# Nanobody substitutions at the interface with an I36 peptidase inhibitor

The target was a peptidase inhibitor of family I36, from Actinomycetes.

Target sequence: MPSITRLASRATVLATAFGAAVALASGPASASTSMKGWSPQCDWGKACIRLASDAGRWWNLNSCGYNPINDRYSWAKAHGNAFTVTYVNGTWDRVEAWTERPLDGNNTVIKVDVHC

Starting nanobody: EVQLVESGGGLVEAGGSLRLSCVASGLTFSRYNMAWFRQVPGQEREFVSHITAVDGSTYYADSVKGRFTISRDNAKNAMYLQMNELKPDDTAVYYCAAELSEYYSLGVYKPYQFWGQGTQVTVSS

Structure prediction before any mutation:
Amino acid sequence: MPSITRLASRATVLATAFGAAVALASGPASASTSMKGWSPQCDWGKACIRLASDAGRWWNLNSCGYNPINDRYSWAKAHGNAFTVTYVNGTWDRVEAWTERPLDGNNTVIKVDVHC
Amino acid sequence: EVQLVESGGGLVEAGGSLRLSCVASGLTFSRYNMAWFRQVPGQEREFVSHITAVDGSTYYADSVKGRFTISRDNAKNAMYLQMNELKPDDTAVYYCAAELSEYYSLGVYKPYQFWGQGTQVTVSS
Repeated sequence: MPSITRLASRATVLATAFGAAVALASGPASASTSMKGWSPQCDWGKACIRLASDAGRWWNLNSCGYNPINDRYSWAKAHGNAFTVTYVNGTWDRVEAWTERPLDGNNTVIKVDVHC
Repeated sequence: EVQLVESGGGLVEAGGSLRLSCVASGLTFSRYNMAWFRQVPGQEREFVSHITAVDGSTYYADSVKGRFTISRDNAKNAMYLQMNELKPDDTAVYYCAAELSEYYSLGVYKPYQFWGQGTQVTVSS
């Protein structure tokens, strides 16, 4: 059950100094795989939404049904499953299967429902 | 006709608690996801909390996590919001909302189709 909150990630992600992180990664870098939906692209077969603040960052949704979200997104891309993006004010946009479309990047997304 | 009726709002001092109720009629309550939203006059309505129909999973806005608890009682056709450690910023009209769970939907899924009239919560400093 992912219980990821986005409060800490907002400040940390933007200030990521990718300095030579090699020294503190004395264990293998892959030894503790983080659970991530972030990718520079929309991976094949995924329902995807693209950050409003960074067009190089896509959130790839991993679960049918309710996916909690707490940020602004400007673009959506669907593969075989349509999904519905719901905003903080309760309005929504539908993304049909095998389509892509703009989202309201000025309105915070609170959830995505992936229709499986 | 579907009706959602909120109650339990009132005036409370900061740090206090309130428990909101939403009673539904005209729908098969156990098939509906339920949510709380709130609105300050002159501002857009904002999400507070959601509880699913199928397994009772709960979700919260970051601003209320750890302070608010959503629950439901299908036998009473009711949803509740326990609000603890209230802050002046929690002052708003609180709305109950309902959506048919996609598990039971025969058509296109539409979030939050039904809304109550709201109940005022005022938190004094």

All structures, and all gains, losses and ties described here, were computed rather than measured.

## CDR3 and CDR2 against the target's strands

Y109->W and P111->I, applied to the binder's CDR3 (numbered sequentially along the chain), were predicted to yield a far looser binder than the starting template. Binder Y109 had lain against target T84, D113 and H115 and hydrogen-bonded to K111 and D113, while binder P111 had rested on target T84, T86 and W92. The mutant could not be placed reliably. Either the larger ring or the loss of proline's rigidity may have disturbed the loop.

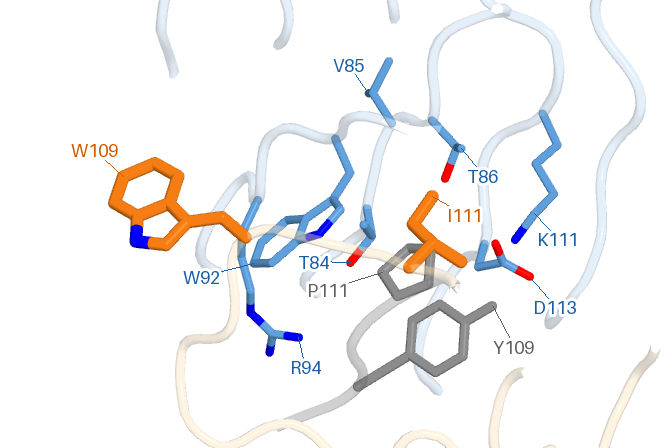
Y109->W and P111->I on the template's pose near target T84, W92 and D113, with old side chains gray, new ones orange and target residues blue. These views use one predicted model apiece and draw its polar contacts as dashes; only those that persist from model to model count as bonds in the text.

The Y112->H mutant's affinity was estimated to be far below the template's. This CDR3 tyrosine had leaned on target K111, and no dependable pose emerged without it. A smaller, more polar ring may cover the lysine's aliphatic stem less well.

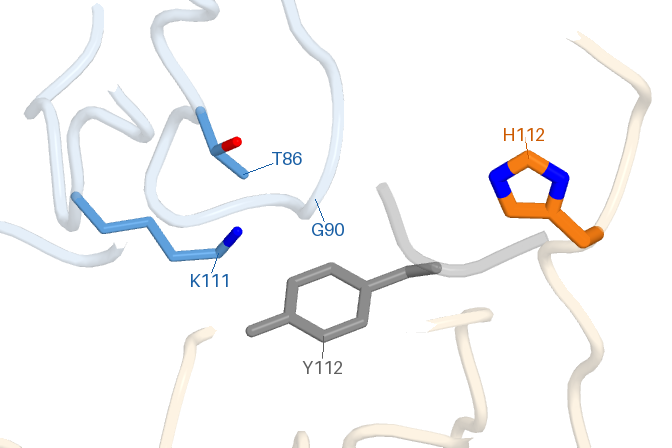
Y112->H on the template's pose, with target T86, G90 and K111.

The binder bearing H50->L, E102->Y and Y109->K greatly underperformed the template in the prediction. In CDR2, H50 had touched target Y66, and in CDR3, E102 had hydrogen-bonded to target H115. With binder Y109 also replaced and the new pose uncertain, no single substitution could be blamed.

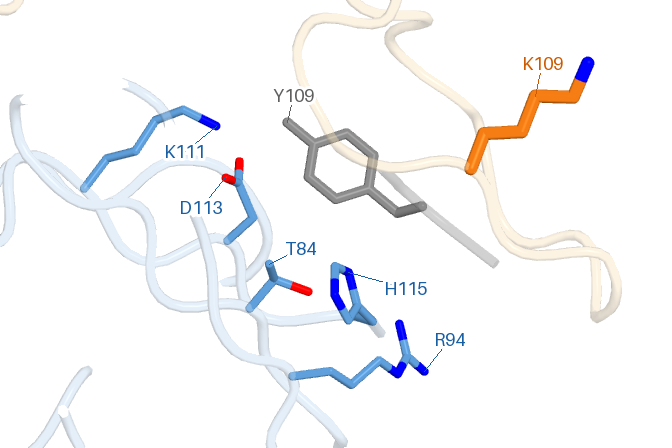
Y109->K on the template's pose, with target T84, K111, D113 and H115.

In the P111->R mutant, the binder's modelled hold was much weaker, and its placement was unresolved. A long, charged side chain may fit poorly where the compact proline had met target T84, T86 and W92.

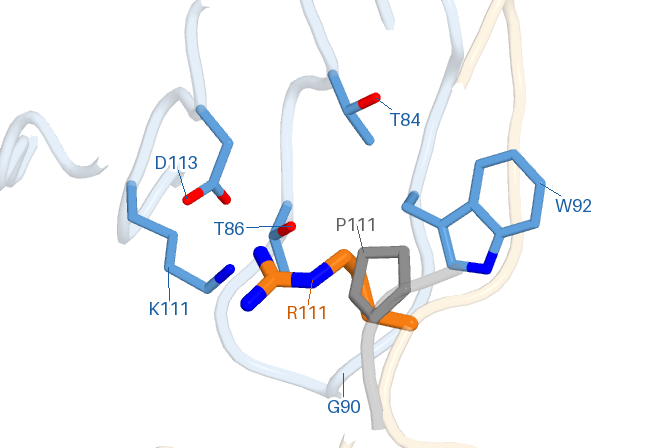
P111->R on the template's pose, with target T84, T86 and W92.

H50->M, Y109->Q and P111->V together appeared to leave predicted affinity far lower. Each removed a ring from the interface, facing target Y66, H115 and W92 respectively. No trustworthy complex was obtained, and their effects could not be separated.

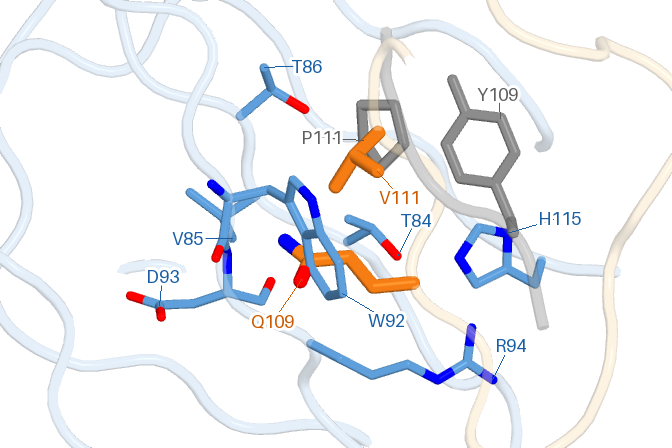
Y109->Q and P111->V on the template's pose, with target T84, W92 and H115.

The computed effect of E99->T was to weaken the interaction severely, leaving no reliable pose. In CDR3, E99 had formed a salt bridge with target K111, which short, neutral threonine cannot make. That pairing probably outweighed the cost of sitting near the like charge of target D113.

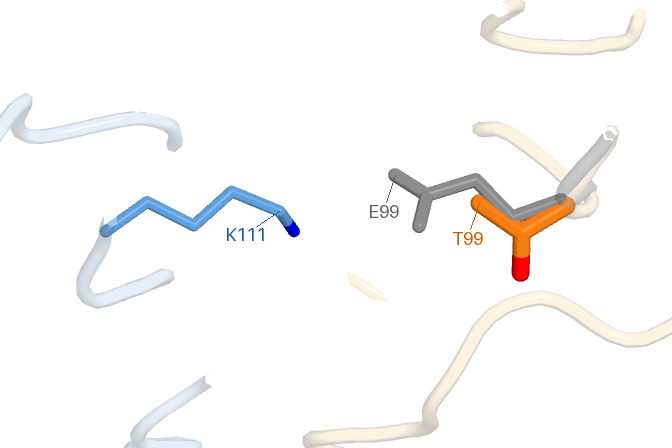
E99->T on the template's pose, with target K111.

## CDR2 beside target Y66, and the flanks of CDR3

Y59->M, applied to CDR2, was predicted to yield a tighter binder, which became the template. The tyrosine had contacted target Y66, whereas methionine settled against target P68 and I110. Its flexible, nonpolar chain plausibly reached this hydrophobic patch more easily than a rigid ring.

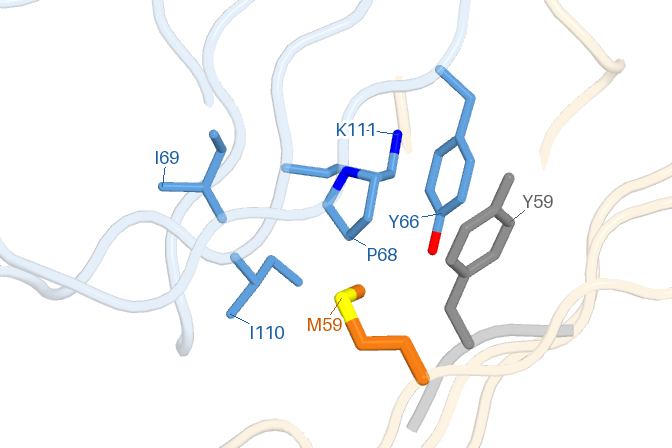
Y59->M, with target Y66, P68 and I110.

The G107->D mutant's affinity was estimated to be lower than that of the new template. Neither residue at this CDR3 position contacted the target consistently, but binder E102 now lay close to the like charge of target D113. Replacing glycine may have shifted the loop toward that repulsion.

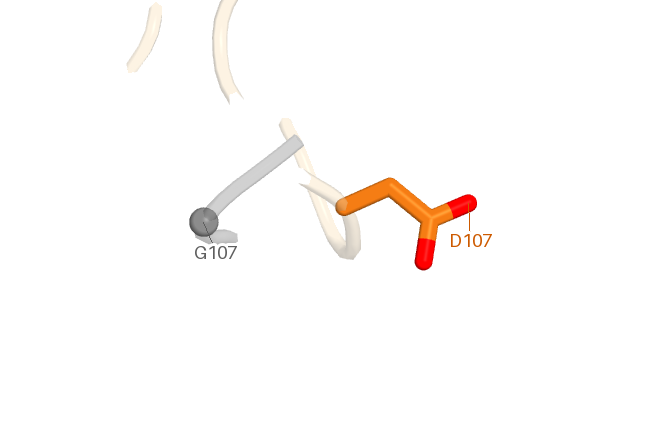
G107->D, with the template laid onto the mutant's pose and no target residue near enough to draw.

The binder bearing M59->L, K110->R and Y112->S fell far short of the template in the calculation. Binder M59 had covered target P68 and I110, binder K110 had met target W92, and binder Y112 had lain against target T86 and K111. The mutant's pose was uncertain. Loss of the tyrosine was a plausible cause, given Y112->H, but was not isolated.

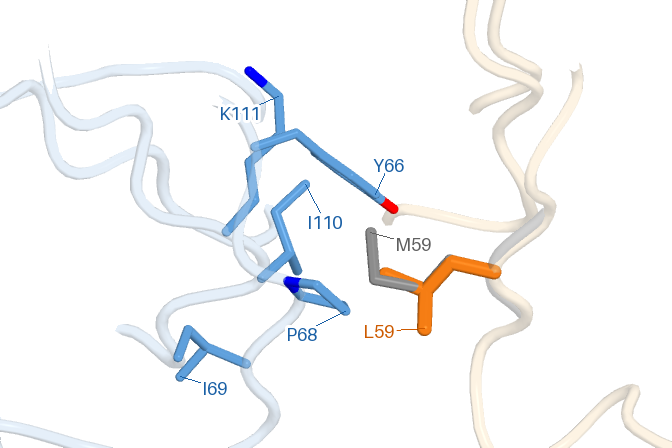
M59->L on the template's pose, with target Y66, P68 and I110.

In the H50->K mutant, the predicted hold on the target was far weaker, with no convincing placement. In this template, binder H50 had fitted against target Y66 and K111. Lysine removed the ring and may have brought a positive charge too near the target's own lysine.

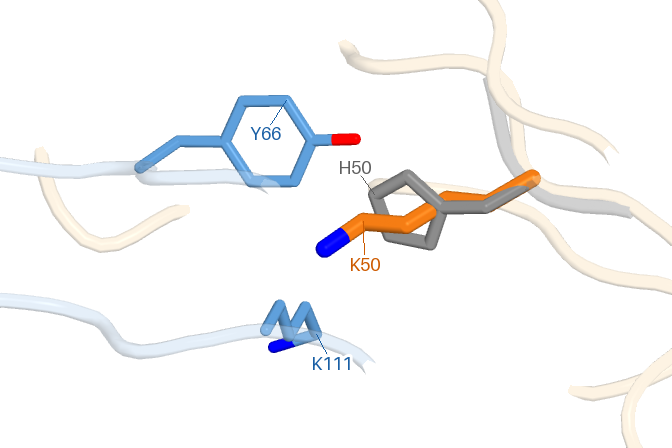
H50->K on the template's pose, with target Y66 and K111.

M59->Y, E102->D and Y112->V seemed to leave computed affinity much lower. Together they reversed the methionine substitution, shortened the side chain bonded to target H115, and removed the ring lying on target T86 and K111. No reliable structure showed which mattered most.

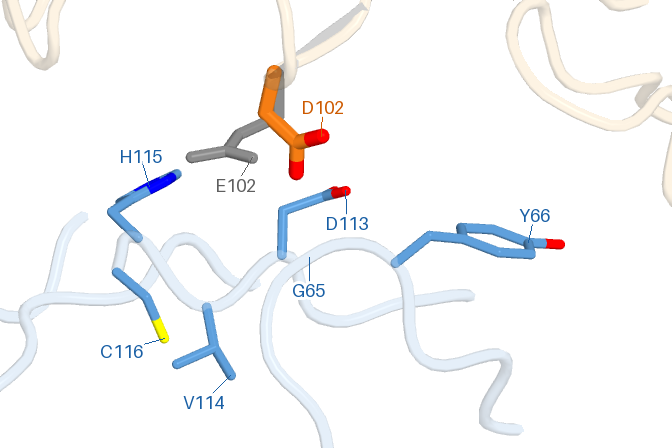
E102->D on the template's pose, with target Y66, D113 and H115.

V108->S was predicted to leave the interaction essentially alone, and the template was kept. Neither valine nor serine at this CDR3 position made lasting contact with the target, consistent with the neutral result.

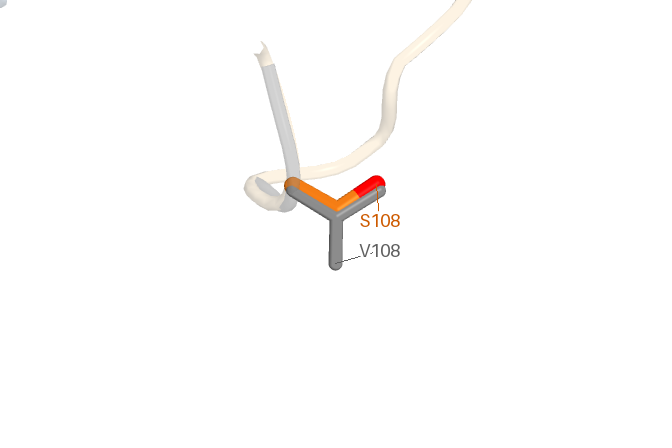
V108->S, with no target residue near enough to draw.

## The surroundings of binder position 109

H50->Y with Y109->T yielded a far looser binder in the model, without a dependable pose. Tyrosine may have crowded target Y66 and K111, while threonine probably could not span target T84, D113 and H115 as the old ring had. Either could account for the loss.

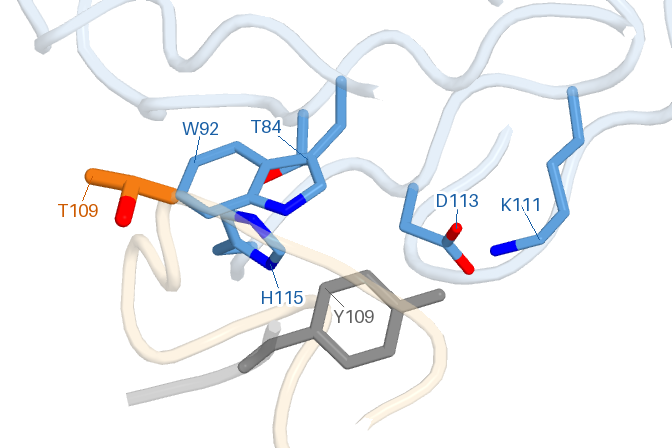
Y109->T on the template's pose, with target T84, D113 and H115.

With E102->D and Y109->D, affinity was estimated to be lower than the template's. Binder D102 kept the hydrogen bond to target H115 but lost the packing against it, and binder D109 made no persistent contact. A new hydrogen bond from the backbone of binder G107 to target R94 apparently did not compensate.

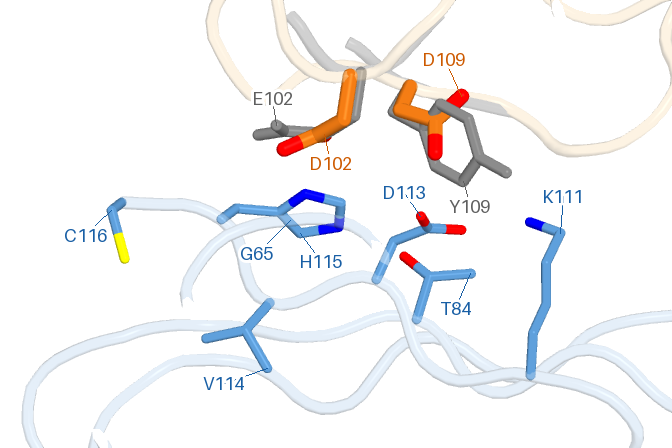
E102->D and Y109->D, with target T84, K111, D113 and H115.

The binder bearing E102->K and Y109->F was predicted to underperform the template by a wide margin. One substitution reversed the charge beside target H115, and the other removed the hydroxyl from a tyrosine that had hydrogen-bonded to target K111 and D113. The complex was poorly defined, and this mutant alone could not distinguish the two effects.

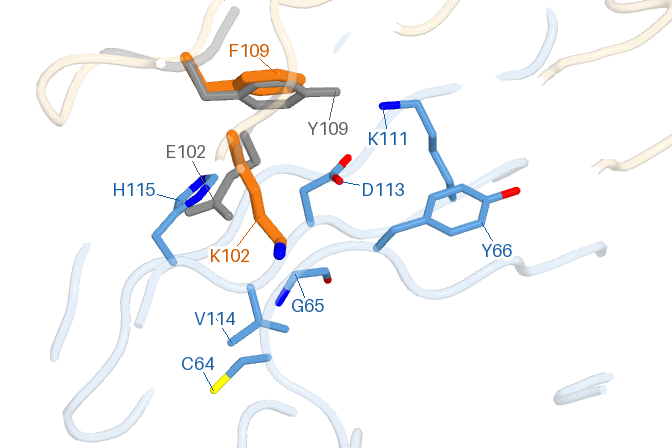
Y109->F and E102->K on the template's pose, with target K111, D113 and H115.

In the mutant combining V108->S, Y109->F and K110->Y, the modelled hold was stronger, and all three were carried forward. Binder F109 stayed against target T84, D113 and H115. It lacked the tyrosine's hydrogen bonds, but its backbone bonded to target R94. Binder Y110 met target W92 as lysine had, perhaps offering a better aromatic partner, while binder S108 still had no steady contact.

V108->S had been neutral alone, so the gain probably arose from one or both of the other substitutions. The tolerance of F109 here also suggested that E102->K had driven the preceding loss.

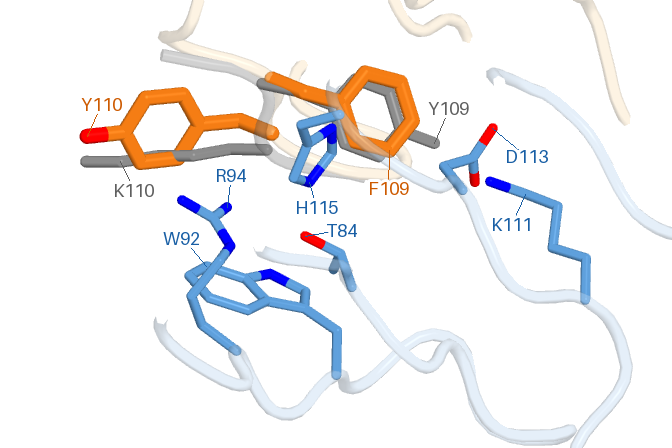
Y109->F and K110->Y, with target T84, W92, R94, D113 and H115.

## Binder positions 59 and 104

M59->Q and Y104->L appeared to leave predicted affinity higher, and both were retained. In this template, methionine had lain against target Y66, P68 and I110. Glutamine kept the P68 contact and hydrogen-bonded to target Y66 and to the backbone of target I69 and I110. Its amide can both donate and accept hydrogen bonds, which may suit the polar groups bordering this patch.

Binder position 104, in CDR3, had no steady contact before or after, although the backbone of binder G107 gained a hydrogen bond to target R94. The contacts pointed toward glutamine, but neither substitution was tested alone.

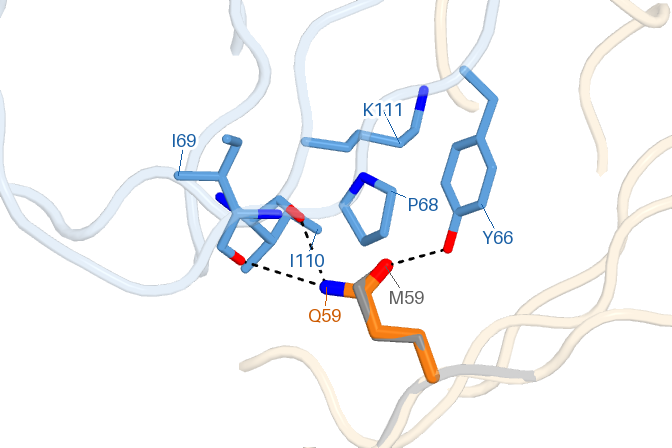
M59->Q, with the template laid onto the mutant's pose beside target Y66, P68, I69 and I110.

## The interface as a whole

This last mutant was the best design overall and was predicted to bind far better than the starting nanobody. It carried Y59->Q, Y104->L, V108->S, Y109->F and K110->Y.

Final nanobody: EVQLVESGGGLVEAGGSLRLSCVASGLTFSRYNMAWFRQVPGQEREFVSHITAVDGSTQYADSVKGRFTISRDNAKNAMYLQMNELKPDDTAVYYCAAELSEYLSLGSFYPYQFWGQGTQVTVSS

Its confidently modelled interface extended into the framework. Binder F37 touched target G90, and binder F47 lay on target V88 and I110, with a backbone-to-backbone hydrogen bond to V88. Binder E44 and D62 hydrogen-bonded to target N89 and N70, respectively.

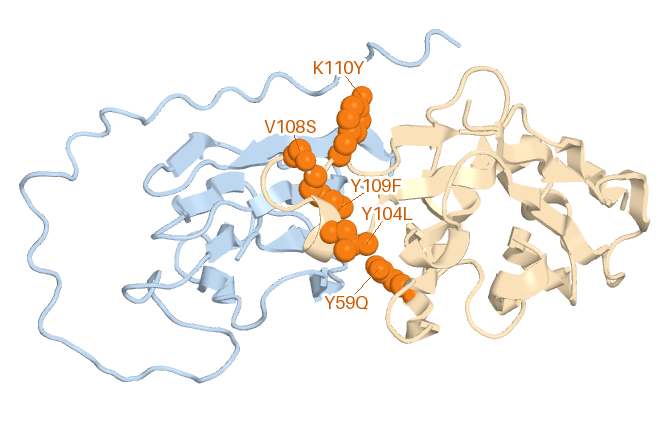
The final complex, with the target pale blue, the binder pale orange and side chains that differ from the start as orange spheres.

The predictions favored a run of rings in CDR3 across the target's strands: phenylalanine or tyrosine at binder 109 over target T84, D113 and H115, tyrosine at 110 and proline at 111 against target W92, and tyrosine at 112 over target T86 and K111. They also favored keeping binder E99 paired with target K111, and probably binder E102 with target H115. In CDR2, they favored histidine at 50 beside target Y66 and K111, and a flexible, uncharged side chain at 59 reaching target P68, with glutamine also able to bond to the nearby backbone.

The clearest changes to avoid, each predicted to be very costly alone, were H50->K, E99->T, P111->R and Y112->H, with a smaller penalty for G107->D. Every mutant with tryptophan or a nonaromatic residue at binder 109 was also disfavored, although all of those carried other substitutions.